Interviewer: How does a minibinder grip a site that mixes aromatic side chains with polar backbone groups, spread over strands and loops? The target is a DUF1488 family protein from Paraburkholderia.

Target sequence: MSQPTAHLTEPILSADSSVWFSAYRFGWGYCAYSLPCEVVCEKLGATDESPKQLMLAFALNKSRLARVIEHRYPLLVNERITLAATDL

Starting binder: SDKEILEAFREFLGKQIKILKKYAGSNEKAYEILKLVKNIYIRSFKGKYKFFTVHEAREMKKMFEKNVKKVQ

Structure prediction before any mutation:
């Protein structure tokens, strides 16, 4: 059986420049995530914290993010989960 | 307001659950969609406004509309 990949929603920037998105897949579940801007720069290759760089880095790393998230069971929490650098 | 938009999303999810229950017994795709909608629906009652953005709710509504139509 092929390994399914969770779908990531189109991201938005929060007021503190964190990149917010959610992941879902039929049969897997739903979780909401936040990527702090420093994590996006450190781990995903954003050259600065500008909206353009943060969103580009997210777009270029969607497959990697989906795999990281997919290996974790969706948590039944009612808050957005912050991804740390160590999670990537 | 964001609260009103998210409340409308919750009502939308409830309606999708009613539709999907009609097909989930005989259609595996409908059953898979139903499981996800129920998960999100339950959390929409427990979550604060921070759990879903209006952007995410609108994107998910479009996704559910498309997929529920396919199983009808």
């Amino acid at each position: 059986m092929s390994q399914p990949t969770a779908h990531l929603t189109e991201p938005i920037l929060s007021a503190d420049s964190s990149v917010w998105f959610s992941a879902y897949r039929f049969g897997w579940g739903y979780c909401a995530y936040s990527l702090p801007c420093e994590v996006v720069c450190e781990k995903l290759g954003a050259t600065d914290e500008s909206p353009k760089q943060l969103m580009l880095a997210f777009a270029l790393n969607k497959s990697r993010l989906a795999r990281v998230i997919e290996h974790r069971y969706p948590l039944l929490v009612n808050e957005r989960i912050t991804l740390a650098a160590t999670d990537l | 307001s964001d609260k009103e938009i998210l409340e409308a999303f919750r009502e939308f999810l409830g309606k999708q659950i009613k539709i999907l229950k009609k097909y989930a017994g005989s259609n595996e795709k409908a059953y898979e969609i139903l499981k996800l909608v129920k998960n999100i629906y339950i959390r929409s009652f427990k979550g604060k406004y921070k759990f879903f953005t209006v952007h995410e709710a609108r994107e998910m509504k479009k996704m559910f509309e498309k997929n529920v139509k396919k199983v009808q």

Designer: In general, it has to cover the rings while offering hydrogen bonds to any polar groups it takes out of water. Every structure and change in binding here is computed, not measured. Each mutant edits the incumbent, the best binder so far, and is compared with it.

Interviewer: Does combining L to E at position 36, H to Q at 55 and E to M at 59 weaken binding?

Designer: Yes, predicted binding falls sharply. Binder L36, in helix 2, lies against target Y24, F26 and G29, while H55 and E59, in helix 3, hydrogen-bond to the backbone of target E10. A charge among those rings is plausibly costly, but the mutant cannot be placed reliably and no edit is isolated.

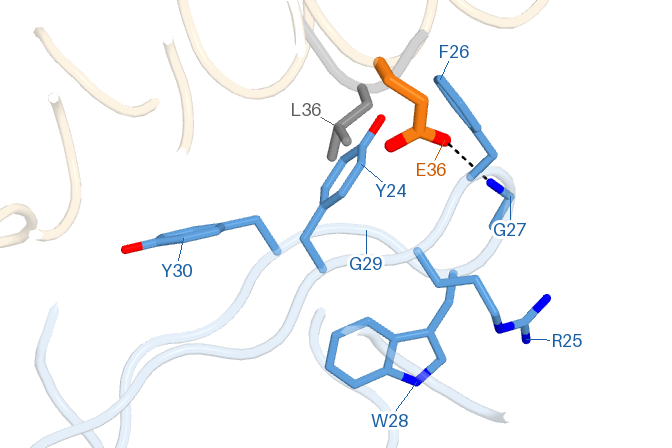
L to E at position 36 near target Y24, F26 and G29, with the old side chain gray, the new one orange and target residues blue. Each close-up shows one of several predicted models, with close polar atoms joined by dashes; the text counts only contacts that most of the models share.

Interviewer: Do K to Y at position 29, I to W at 33 and E to V at 56 together favour or disfavour binding?

Designer: They strongly disfavour it in the prediction, leaving no dependable complex. Binder K29 and I33 originally touch target F26, and binder E56 hydrogen-bonds to target S22 and forms a salt bridge with R80. Crowding by larger rings or loss of those polar partners could be responsible.

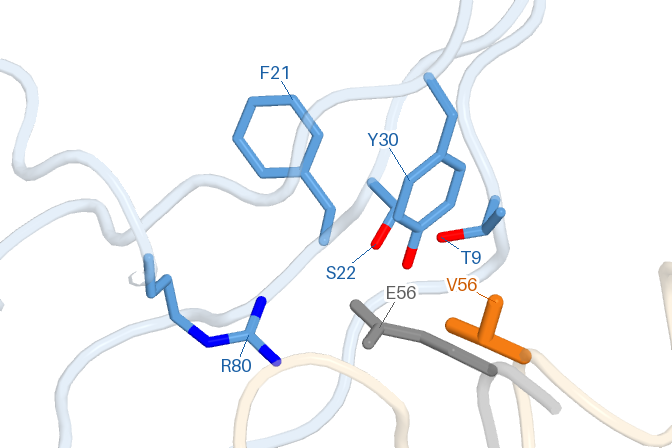
E to V at position 56, with target S22, Y30 and R80.

Interviewer: Is N to E at position 39, with R to F at 43 and E to L at 56, a gain-of-binding mutant?

Designer: No, it loses heavily in predicted binding, and its placement is uncertain. Binder N39 only grazes the target, but R43 hydrogen-bonds to the target backbone at Y30, L75 and V77. Phenylalanine cannot do that, nor can leucine keep E56's salt bridge, so the blame may be shared.

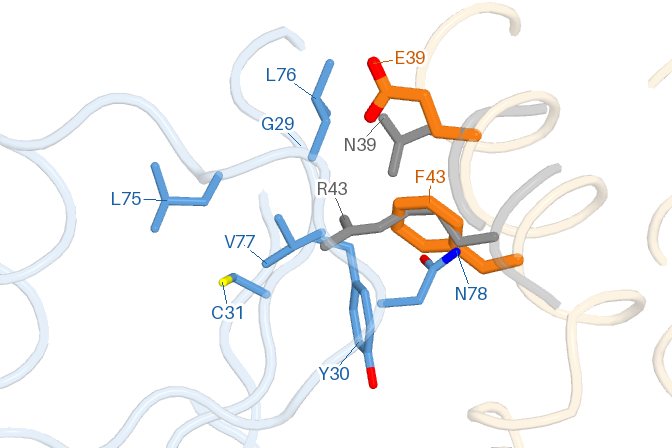
R to F at position 43 and N to E at 39, with target Y30, L75 and V77.

Interviewer: True or false: K to H at position 48 makes a weaker binder.

Designer: False; predicted binding barely shifts. Neither side chain at this loop position touches the target consistently. Binder E56 loses its bond to the backbone of target S22, without evident cost.

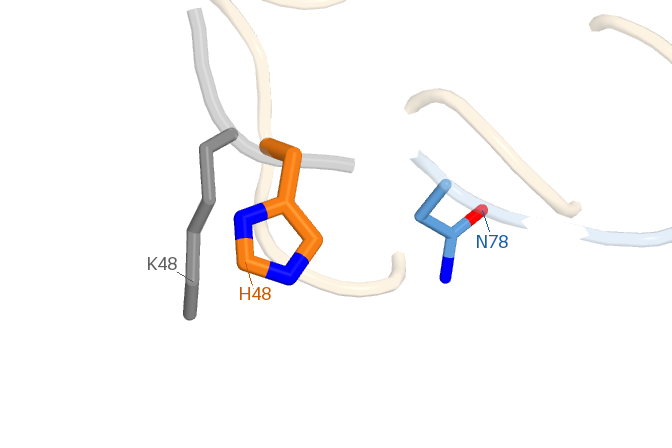
K to H at position 48, with target N78.

Interviewer: Is K to G at position 50 expected to keep, gain or lose binding?

Designer: It is expected to keep it. This loop position has no lasting contact with the target either way.

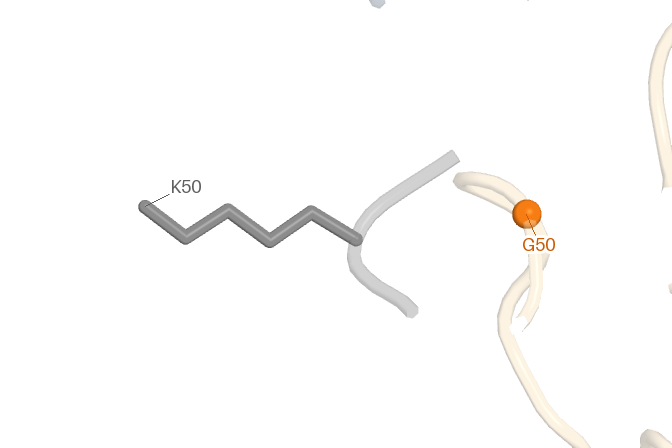
K to G at position 50, with the old binder overlaid on the new pose and no target residue near enough to draw.

Interviewer: Does binding survive I to F at position 40, K to R at 50 and F to L at 51 intact?

Designer: Yes, in the model it is about unchanged. Binder F40 keeps isoleucine's contact with target Y30, and R50 stays unengaged. In the binder's loop, F51 touches target Y30, A32, N78 and E79, whereas L51 retains only N78. The edits might offset one another.

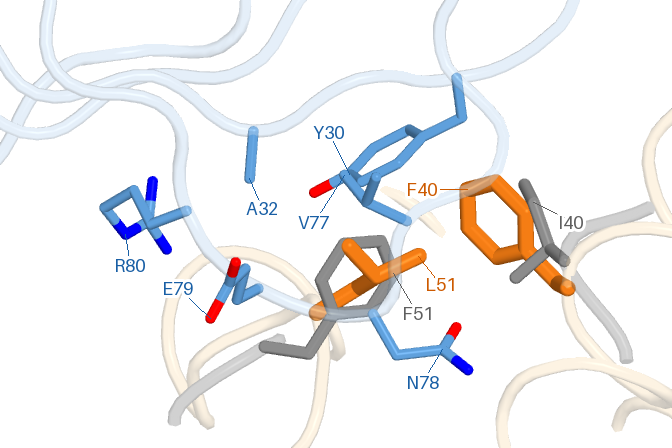
F to L at position 51 and I to F at 40, with target Y30, A32, N78 and E79.

Interviewer: Does M to V at position 63 weaken binding?

Designer: No, predicted binding looks unaffected. The shorter helix 3 side chain keeps target Y24 but lets go of F26. Binder E32 and F64 now meet that ring, perhaps compensating. The starting binder remains the incumbent.

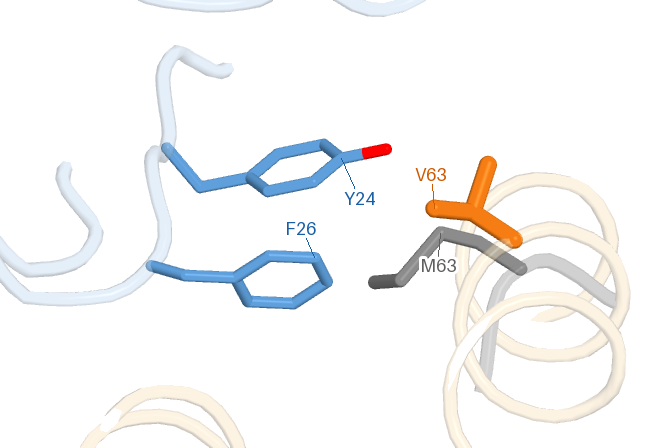
M to V at position 63, with target Y24 and F26.

Interviewer: Comment on combining K to H at position 48, K to G at 50 and M to V at 63.

Designer: The combination favours predicted binding and becomes the incumbent. Binder H48 now rests against target N78, V63 touches target Y24, and G50 stays unengaged. Binder E32, L36 and M60 add packing against target F26, Y30 and Y24, respectively. Glycine may help the loop settle, but each edit alone is neutral, so the credit belongs to the set.

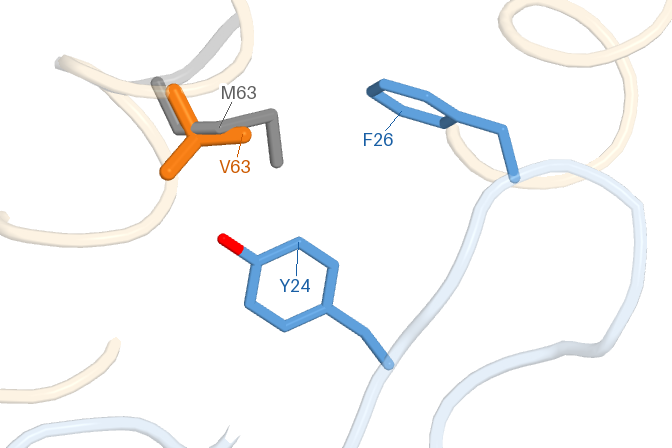
M to V at position 63 in the combined mutant, with target Y24 and F26.

Interviewer: Should E to L at position 56 be considered a gain-of-binding edit?

Designer: No, it loses predicted binding. Leucine reaches target Y30 but gives up the hydrogen bond to S22 and the salt bridge with R80. This polar patch apparently suits a carboxylate, consistent with both earlier mutants that remove it.

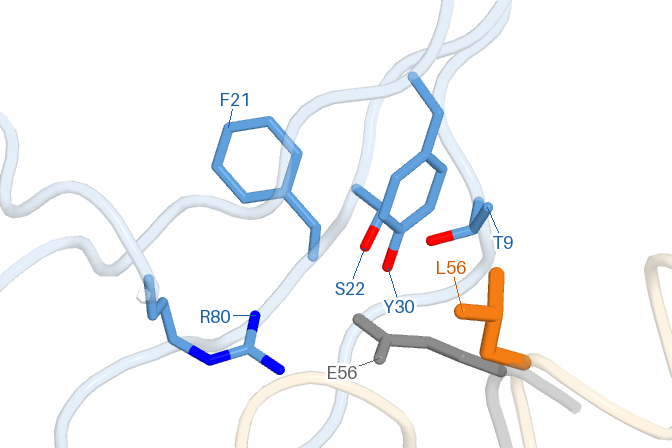
E to L at position 56, with target S22, Y30 and R80.

Interviewer: True or false: R to I at position 43 makes a weaker binder.

Designer: True, it is predicted to be far weaker. The incumbent's R43 hydrogen-bonds to target N78 and the backbone of Y30 and V77; isoleucine merely brushes V77. Arginine's reach and hydrogen-bond donors probably both matter.

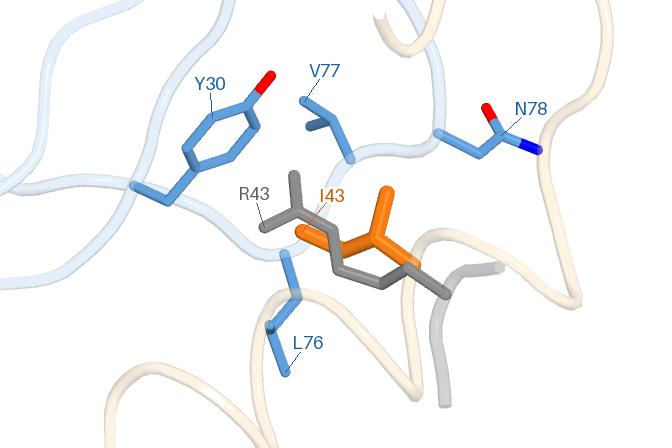
R to I at position 43, with target Y30, V77 and N78.

Interviewer: With I to V at position 33, H to K at 55 and M to I at 60, is binding kept, gained or lost?

Designer: It is expected to lose ground. Binder V33 still touches target F26, and I60 still touches target Y24 and Y30. At binder position 55, the hydrogen bond moves from the backbone of target E10 to that of P11. That shift or subtler packing changes could be the cause.

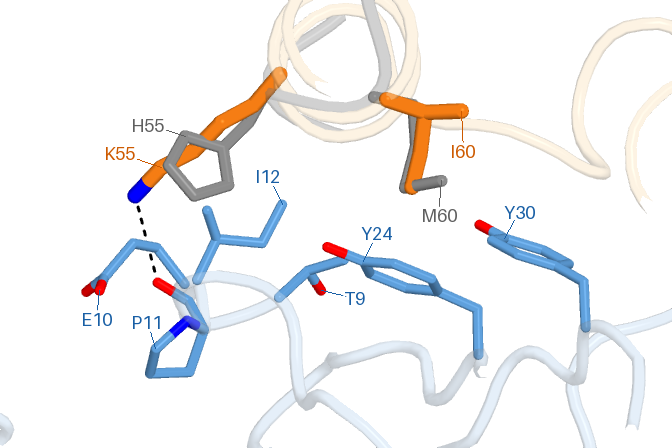
H to K at position 55 and M to I at 60, with target E10, P11, I12, Y24 and Y30.

Interviewer: Does binding survive R to Y at position 43, E to N at 59 and N to W at 67 intact?

Designer: No, modelled binding weakens greatly, and no trustworthy arrangement emerges. Losing binder R43 is again a suspect. However, the edits also replace E59, which meets target T9 and E10, and N67, which lies against target F26.

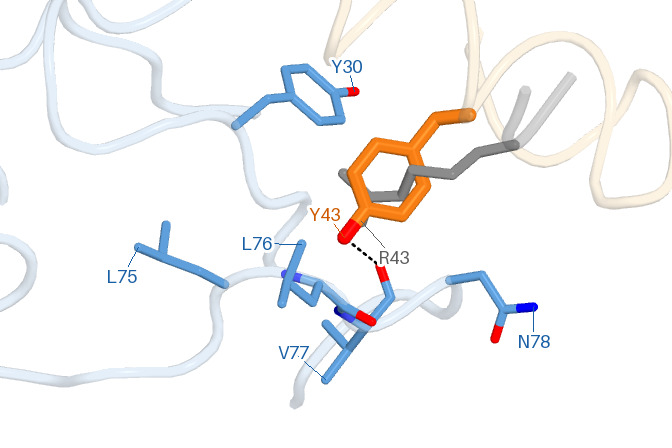
R to Y at position 43, with target Y30, V77 and N78.

Interviewer: Does S to L at position 44 weaken binding?

Designer: No, it strengthens predicted binding and joins the incumbent. Neither residue holds a contact with the target, yet binder K35 now touches target G27, and binder N39 meets target G29 and bonds to Y30's backbone. Leucine favours helices more than serine does, so it may act by steadying helix 2.

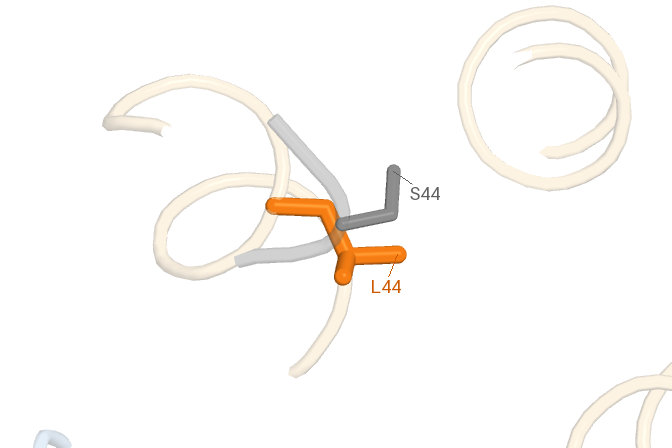
S to L at position 44, with no target residue near enough to draw.

Interviewer: Does I to Y at position 40 favour or disfavour binding?

Designer: It strongly disfavours predicted binding. Tyrosine still touches target Y30, but the new contacts of binder K35 and N39 disappear. Since phenylalanine is tolerated here, the hydroxyl may be the problem, though that comparison involves other edits and an earlier incumbent.

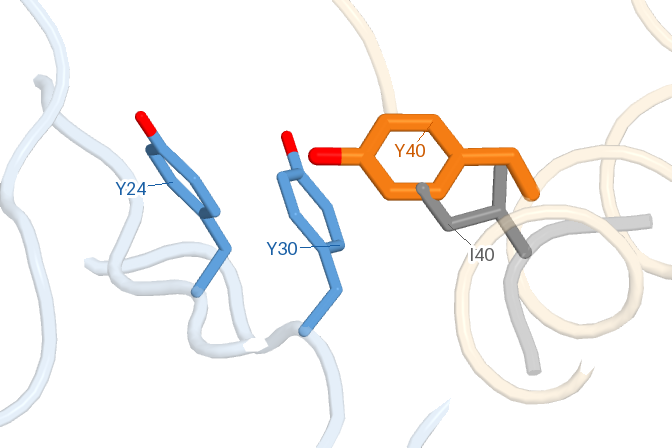
I to Y at position 40, with target Y24 and Y30.

Interviewer: Does F to L at position 52 count as a gain-of-binding edit?

Designer: Yes, it gains predicted binding and is carried forward. Both loop side chains lean on target Y30, and binder K29 loses touch with target F26. These contacts do not explain the gain.

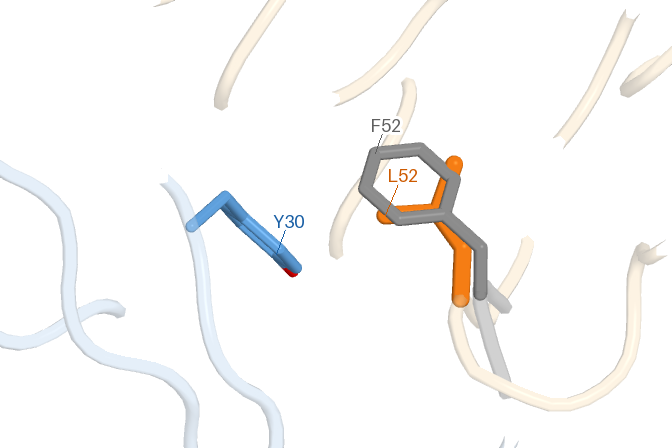
F to L at position 52, with target Y30.

Interviewer: True or false: N to R at position 39, H to P at 55 and M to L at 60 make a weaker binder.

Designer: True, by prediction. Binder R39 bonds to the backbone of target W28 instead of Y30, while L60 preserves methionine's contacts. Binder P55 keeps target I12 but loses the bond to E10. Either changed hydrogen bond could contribute.

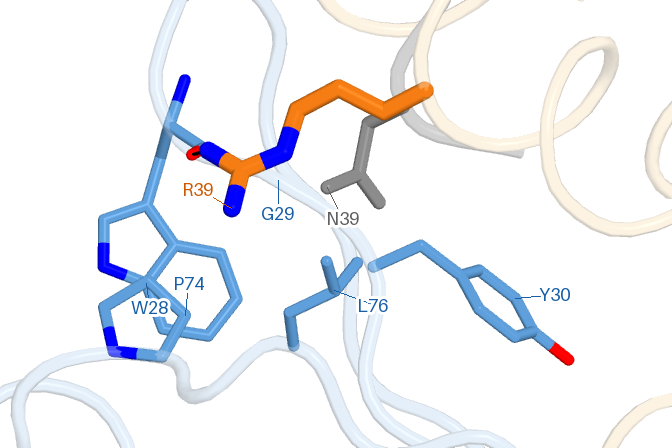
N to R at position 39, with target W28, G29 and Y30.

Interviewer: Should F to N at position 51 keep, gain or lose binding?

Designer: A large loss is expected. Asparagine touches target A32 and makes hydrogen bonds involving backbone groups with N78 and R80, but the ring's packing against target Y30, N78 and E79 is gone. Binder K35, N39 and H48 also lose packing. With leucine tolerated in an earlier combination, hydrophobic bulk seems to matter more than added hydrogen bonds.

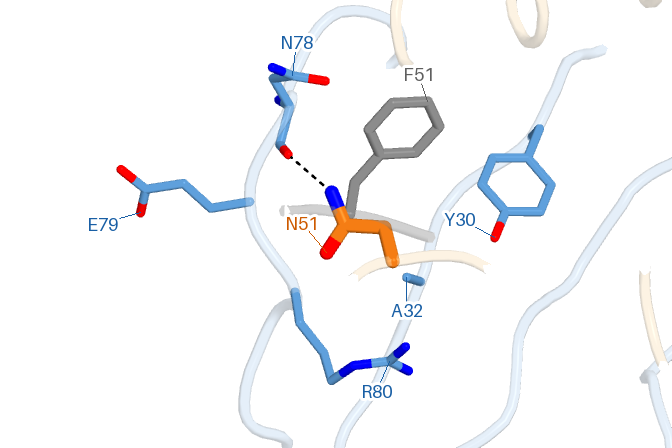
F to N at position 51, with target Y30, A32, N78, E79 and R80.

Interviewer: Which mutant ranks best overall?

Designer: The one carrying S to L at position 44, K to H at 48, K to G at 50, F to L at 52 and M to V at 63. Its predicted binding is far better than the starting binder's, and its interface is modelled with confidence.

Its sequence: SDKEILEAFREFLGKQIKILKKYAGSNEKAYEILKLVKNIYIRLFKGHYGFLTVHEAREMKKVFEKNVKKVQ

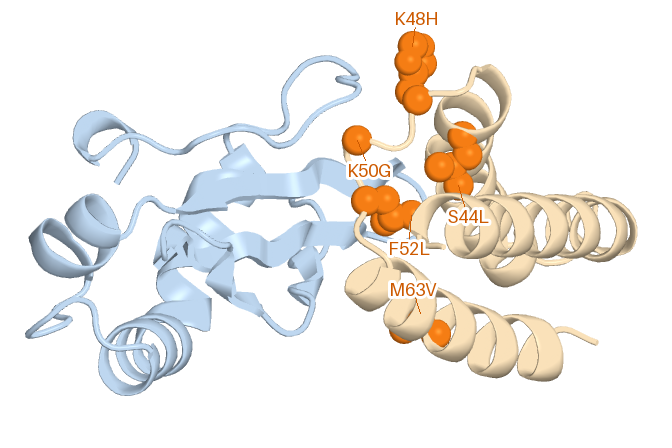
The final complex, with the target pale blue, the binder pale orange and side chains that differ from the start as orange spheres.

Interviewer: What does this target want from a binder?

Designer: The predictions favour hydrophobic cover for target Y24, F26 and Y30, supplied by binder I33, L36, I40, F51, L52, M60 and V63. Around it, they favour arginine at binder position 43 for the target backbone, and glutamate at 56 for target S22 and R80. Binder N39, H55 and E59 also bond to the target backbone, though none is edited alone. Leucine at 44 appears to help indirectly, and H48, G50 and V63 help as a set.

They argue against making binder positions 43 or 56 hydrophobic, against tyrosine at 40, and against trading the packing at 51 for a small polar side chain, even one that brings new hydrogen bonds.